The starting design was a 65-residue minibinder against an HxlR family transcriptional regulator from Halobacteriales.

Target: MSSDAQTATSVPEQTMANPPRFFEPGEAFDTIQEITGRKWHLRIVYHLLEAGPMGFSALKRVLDGVSSKMLSESLSALEAQRIVAREIVSDQPVRVEYSLTDRGSALEPAIAALLQWDAEFDRVEDD

Starting design: SEEKKRRLLEALMRALREIAEAAENIIAADEGGEAEATAGAINFLLDLAIYQINKFLKFLRKEDQ

Co-folded model of the target and the binder:
Amino acid sequence: MSSDAQTATSVPEQTMANPPRFFEPGEAFDTIQEITGRKWHLRIVYHLLEAGPMGFSALKRVLDGVSSKMLSESLSALEAQRIVAREIVSDQPVRVEYSLTDRGSALEPAIAALLQWDAEFDRVEDD
Amino acid sequence: SEEKKRRLLEALMRALREIAEAAENIIAADEGGEAEATAGAINFLLDLAIYQINKFLKFLRKEDQ
């Protein structure tokens, strides 16, 4: 399955050790981005909920198609909203990690419910 | 079918209640001086609700054909 191999190789090894926390998002995040115009914010929150703290390069790898400029701007916006926190976790070399604040983590039940509903919708519509 | 409409409406109402509950918790946790951050989190929740409602409305229009 060549398409599955590309998806698997883009994810850090530690995500393979944990079961998924959410129903698969499918096209939901793309559609939400089209409707609302907040291009990458929901996807960033989703990956930080699923995988925990991540560095810039790790986030860029899982957000297929995002430019460094767009990712930086999105993270800055989420930081200003206190949804995401930025932490220097080492200084030789400098390593930065992004994580969810308590406010950001509070979004989890709504995101989980949306993805569960979206999966139910697709299943019922297909039947 | 009317069964599909009823089932999806019930699931939609459950998901919207989760959004409303998350909003109440975020507002209750705001101890003052955090209005912009609180508004940002509410906007996230509204994005979810708008998506779900639009998808359900599109389904209803399709079922009426």

Its two helices lay against a mostly helical surface. On helix 2, binder F44, L48 and Y51 covered a hydrophobic stretch including target I32, L42 and L114, flanked by salt bridges from binder D47 and K55. Helix 1 ran along the target's C-terminal helix. All structures and outcomes here came from computational prediction, not from measurement. Each round mutated the working design, meaning the best design up to that point.

## Round 1

Our calculations indicated that L8W+L12W strongly disfavored complex formation. Binder L8 had rested against target F121 and V124, and binder L12 against target W117. The variant could not be placed reliably, perhaps because two indole rings were too bulky here.

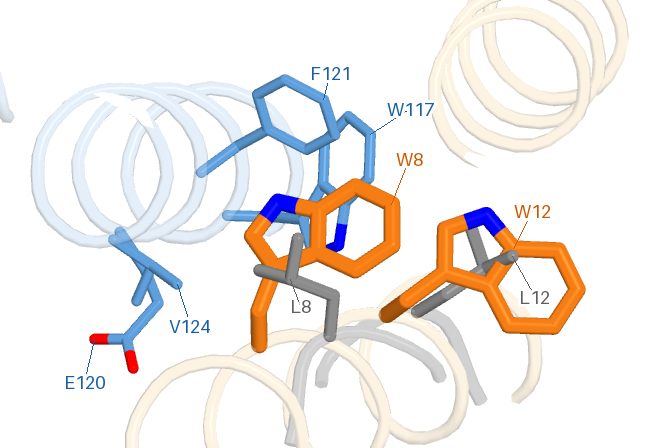
L8W+L12W overlaid on the earlier pose near target W117, F121 and V124, with old side chains gray, new ones orange and target residues blue. Here and below, any dashes link polar atoms that lie close in one sampled model; only those that persist from model to model count as bonds in the text.

## Round 2

The predicted binding outlook for A15M+F59V was strongly negative. Binder A15 had contacted target A113 and W117, and binder F59 had met target F121. No dependable pose emerged, so crowding by methionine could not be distinguished from loss of aromatic packing.

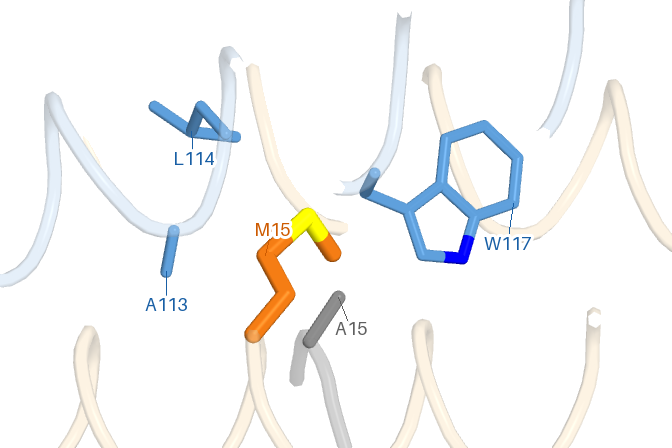
A15M beside target A113, L114 and W117.

## Round 3

The effect of K4W on predicted binding was a large reduction. Binder K4 had lain against target V124 and D127 and hydrogen-bonded to their backbone. With tryptophan the binding mode became uncertain, suggesting that this acidic tail suited a flexible, positive side chain.

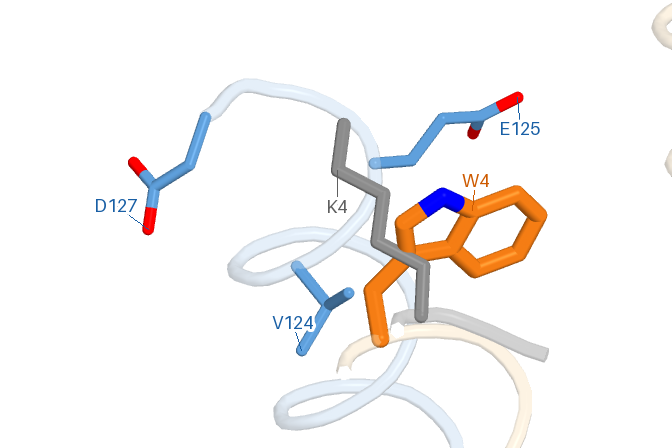
K4W overlaid on the earlier pose near target V124, E125 and D127.

## Round 4

L48F was expected to leave the binder holding the target less tightly. Binder L48 had nestled among target L42, A110, I111 and L114, of which phenylalanine retained only L42 and L114. The flat ring probably fitted this aliphatic pocket less well.

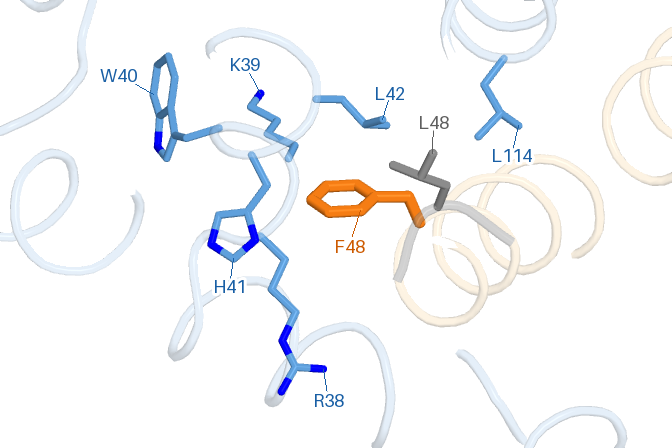
L48F near target H41, L42 and L114, with the earlier binder overlaid on the new pose.

## Round 5

For A37D+K55L, the computed effect on binding was highly unfavorable. Binder A37 had touched target Q81 and R82, while binder K55 had lain across target W117 and F121 and formed salt bridges with target D118 and D122. Removing that positive charge was a plausible cause, but the variant gave no trustworthy pose and neither mutation was tested alone.

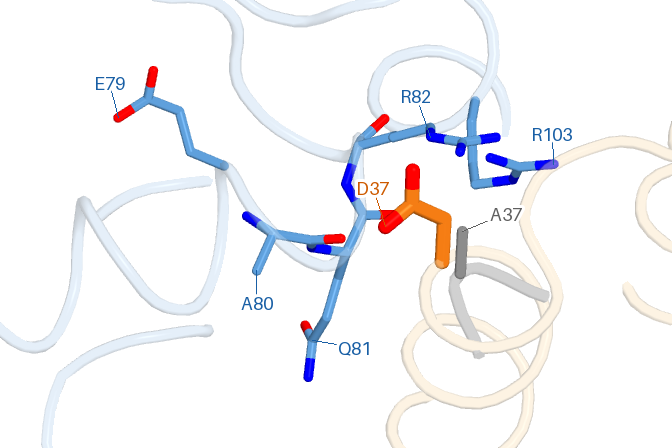
A37D overlaid on the earlier pose near target Q81, R82 and R103.

## Round 6

Our calculations indicated that A15W disfavored complex formation. Tryptophan kept alanine's contacts with target A113 and W117, reached target Q116 and hydrogen-bonded to target E120. However, binder K55 lost its salt bridge to target D122, and binder Y51 its packing against target D118. The local gain apparently came at the expense of helix 2.

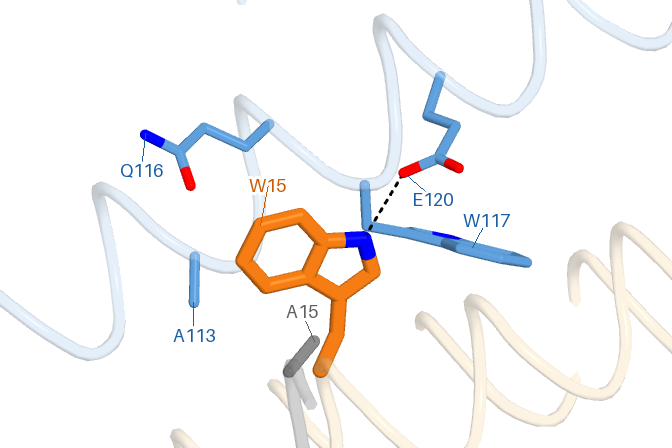
A15W among target A113, Q116, W117 and E120.

## Round 7

The modelled binding outlook for K4F+L12G was negative. Phenylalanine traded lysine's hydrogen bonds to the target's tail for packing against target E120 and E125, and glycine scarcely reached target W117, the leucine's former partner. The binder also shifted, and either mutation could have been responsible.

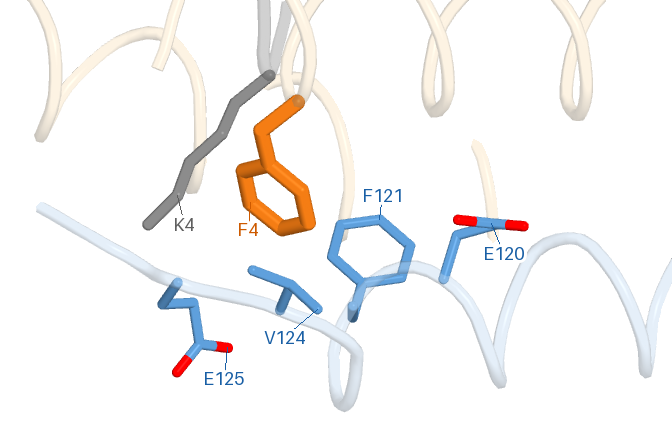
K4F near target E120, V124 and E125, with the earlier binder overlaid on the new pose.

## Round 8

Judged against the working design, D47K+Y51M greatly reduced predicted binding. Binder D47 had formed a salt bridge with target R38, which the like-charged lysine only grazed. Binder Y51 had contacted target A28, T31, I32 and L114 and hydrogen-bonded to target D118, whereas methionine lay against target R38 instead. Both losses may have contributed.

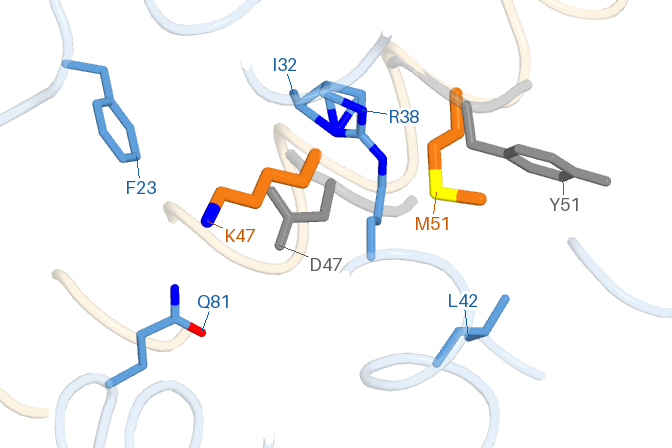
D47K+Y51M near target I32, R38 and Q81, with the earlier binder overlaid on the new pose.

## Round 9

F44L was predicted to tighten binding and was carried into the working design. Phenylalanine had touched target H41, L42, V45, I83 and L107, of which leucine kept only L42. Elsewhere, binder I26, D47 and N54 gained contacts with target A106, I32 and I35, respectively. The smaller side chain may have let both helices settle more closely.

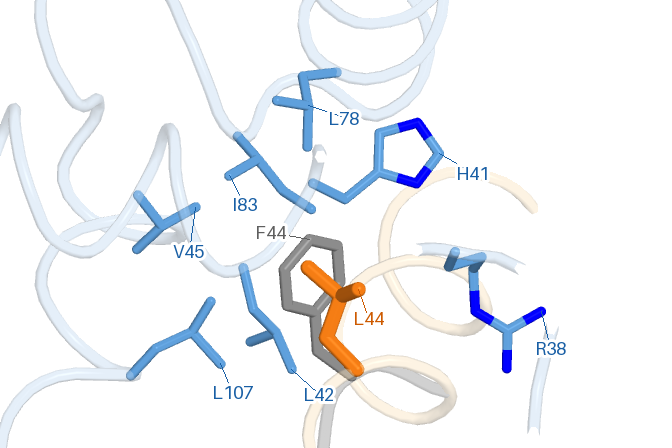
F44L among target H41, L42, V45, I83 and L107.

## Round 10

For G40L+Q52A, the computed effect on binding was favorable, and both mutations were retained. Binder G40 had only skimmed target Q81 and I83. Leucine filled the space among target H41, A77, L78, Q81 and I83, and formed a backbone hydrogen bond with that glutamine. At binder position 52, alanine kept the contact with target W117 but gave up target L114. The new hydrophobic packing seemed the likelier source of the gain, although neither mutation was isolated.

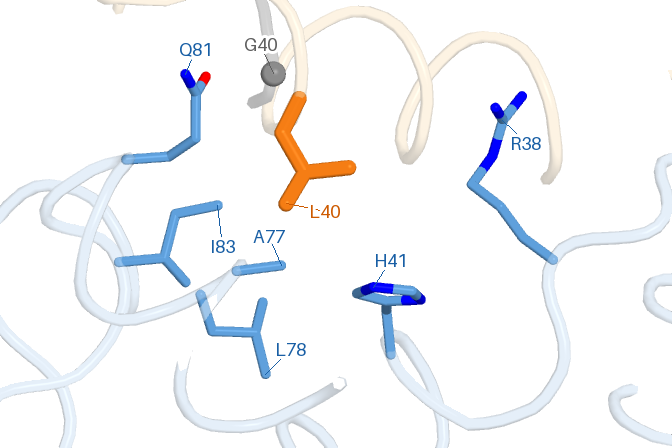
G40L among target H41, A77, L78, Q81 and I83.

## Round 11

Our calculations indicated that R14V+A15L disfavored complex formation. Binder position 14 made no persistent target contact with either side chain. Binder L15 added target A113 and L114 to alanine's contact with target W117, but binder I19 parted from target A110. As with A15W, extra bulk may have disturbed the wider fit, though a role for R14V was not excluded.

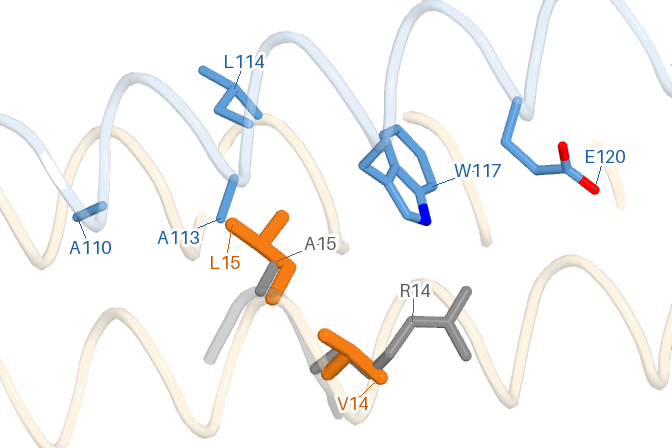
R14V+A15L with target A110, A113, L114 and W117.

## Round 12

The predicted binding outlook for L48D was strongly negative. Aspartate still met target L42 and L114 but lost leucine's contacts with target A110 and I111. Burying a carboxylate among nonpolar side chains probably carried a heavy desolvation cost.

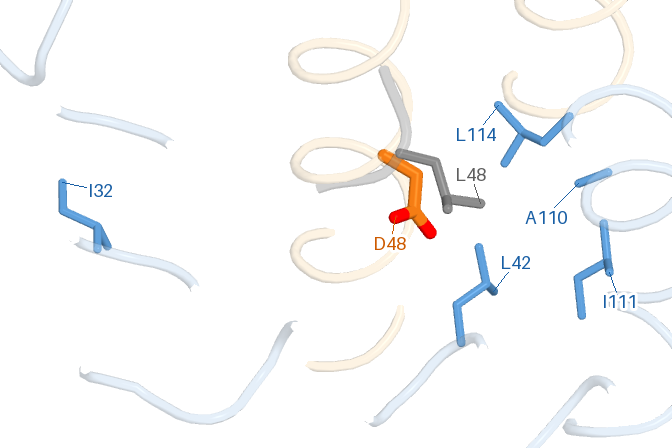
L48D among target L42, A110, I111 and L114.

## Round 13

The effect of L8Y on modelled binding was a large reduction. Tyrosine stayed on target F121 but exchanged target V124 for W117, and distant binder E36 and A39 lost their backbone hydrogen bonds with target Q81. A large ring here may have unseated the binder, in keeping with round 1.

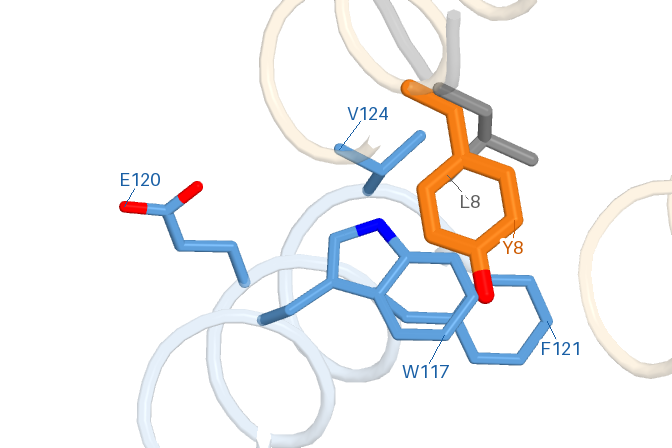
L8Y beside target W117, F121 and V124.

## Round 14

L12A was expected to leave the binder holding the target far less tightly. Like leucine, alanine touched target W117, so the local contacts did not explain the size of the drop. The shorter side chain may have altered the overall seating, since binder K4 lost target D127 and binder D47 lost target I32 and T36.

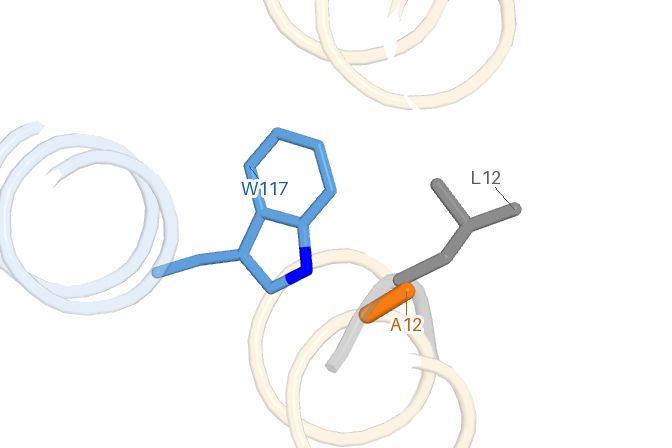
L12A beside target W117.

## Round 15

For A15P+E36R, the computed effect on binding was essentially null, and neither mutation was kept. Proline preserved alanine's contact with target W117 and added target A113, its compact size perhaps offsetting its tendency to strain helices. Binder position 36 retained its backbone hydrogen bond with target Q81 despite the charge reversal.

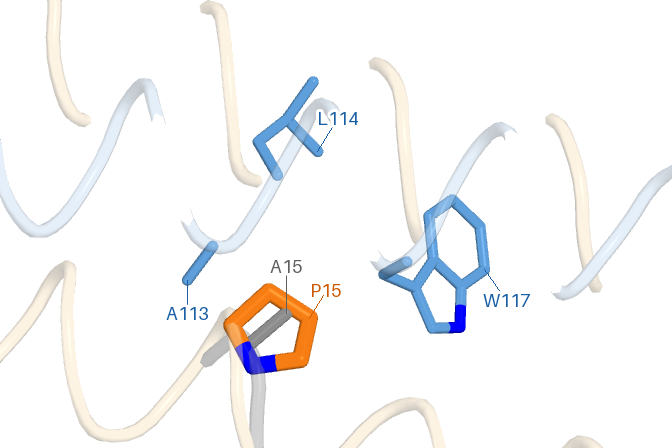
A15P beside target A113, L114 and W117.

## Round 16

Our calculations indicated that K62Q was roughly neutral toward complex formation, and it was not retained. Binder K62 had formed a salt bridge with target E125 in the starting design, but only brushed it in the working design. Glutamine did the same, so there was apparently little to lose.

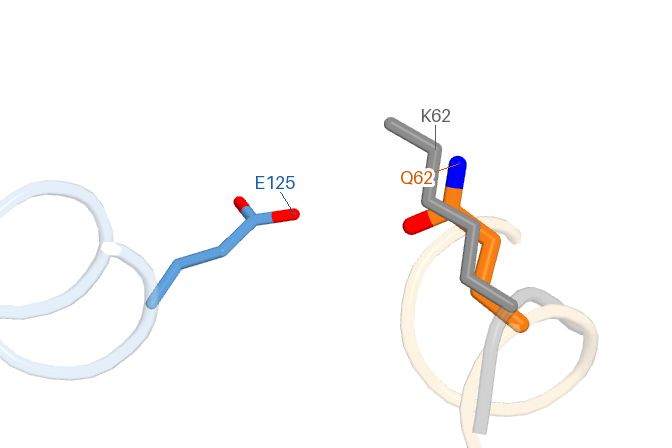
K62Q near target E125.

## Round 17

The predicted binding outlook for the reversion L44F was strongly negative. Leucine had contacted target H41 and L42, whereas phenylalanine met target H41, V45, L78 and L107. Binder E36, A37 and A39 lost backbone hydrogen bonds with target Q81 or R103. The ring may have competed with binder L40 for space near target L78.

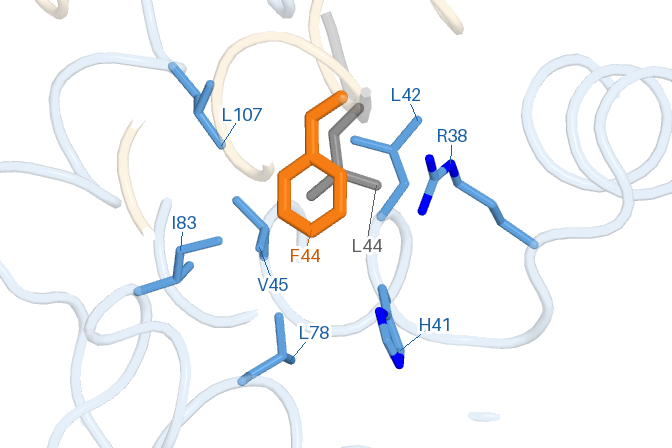
L44F among target H41, L42, V45, L78 and L107.

## Final design

The best design overall carried G40L+F44L+Q52A. Its interface was modelled with confidence, and it was predicted to bind far better than the starting design.

Final design: SEEKKRRLLEALMRALREIAEAAENIIAADEGGEAEATALAINLLLDLAIYAINKFLKFLRKEDQ

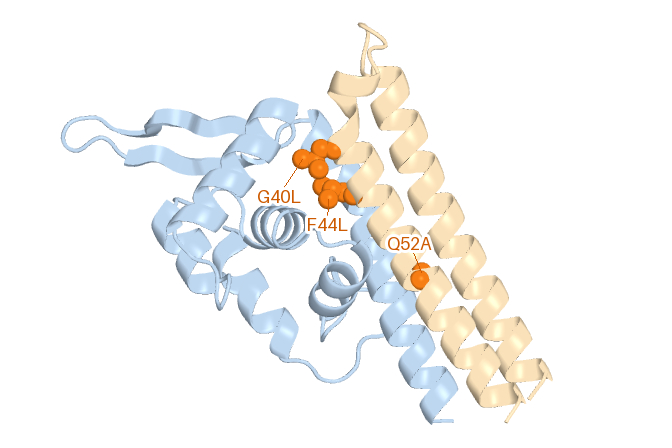
The final complex, with the target pale blue, the binder pale orange and the side chains of G40L+F44L+Q52A as orange spheres.

The predictions favored an aliphatic core on binder helix 2: L40 in the hollow by target L78 and I83 (introduced together with binder A52), L44 against target H41 and L42, and L48 between target L42 and L114. Phenylalanine at binder position 44 or 48 was disfavored, as was a negative charge at 48. Around this core, the best design paired acidic binder D47 with target R38, aromatic binder Y51 with target I32 and D118, and basic binder K55 with target D118 and D122, although these positions were probed only in double mutations.

On binder helix 1, the predictions favored lysine at position 4 by the target's acidic tail, leucines at 8 and 12 against target F121 and W117, and a compact residue at 15. Binder positions 36 and 62 appeared tolerant. The changes to avoid were large rings on this face of helix 1, trimming of binder L12, and added bulk that won local contacts at the expense of the wider fit.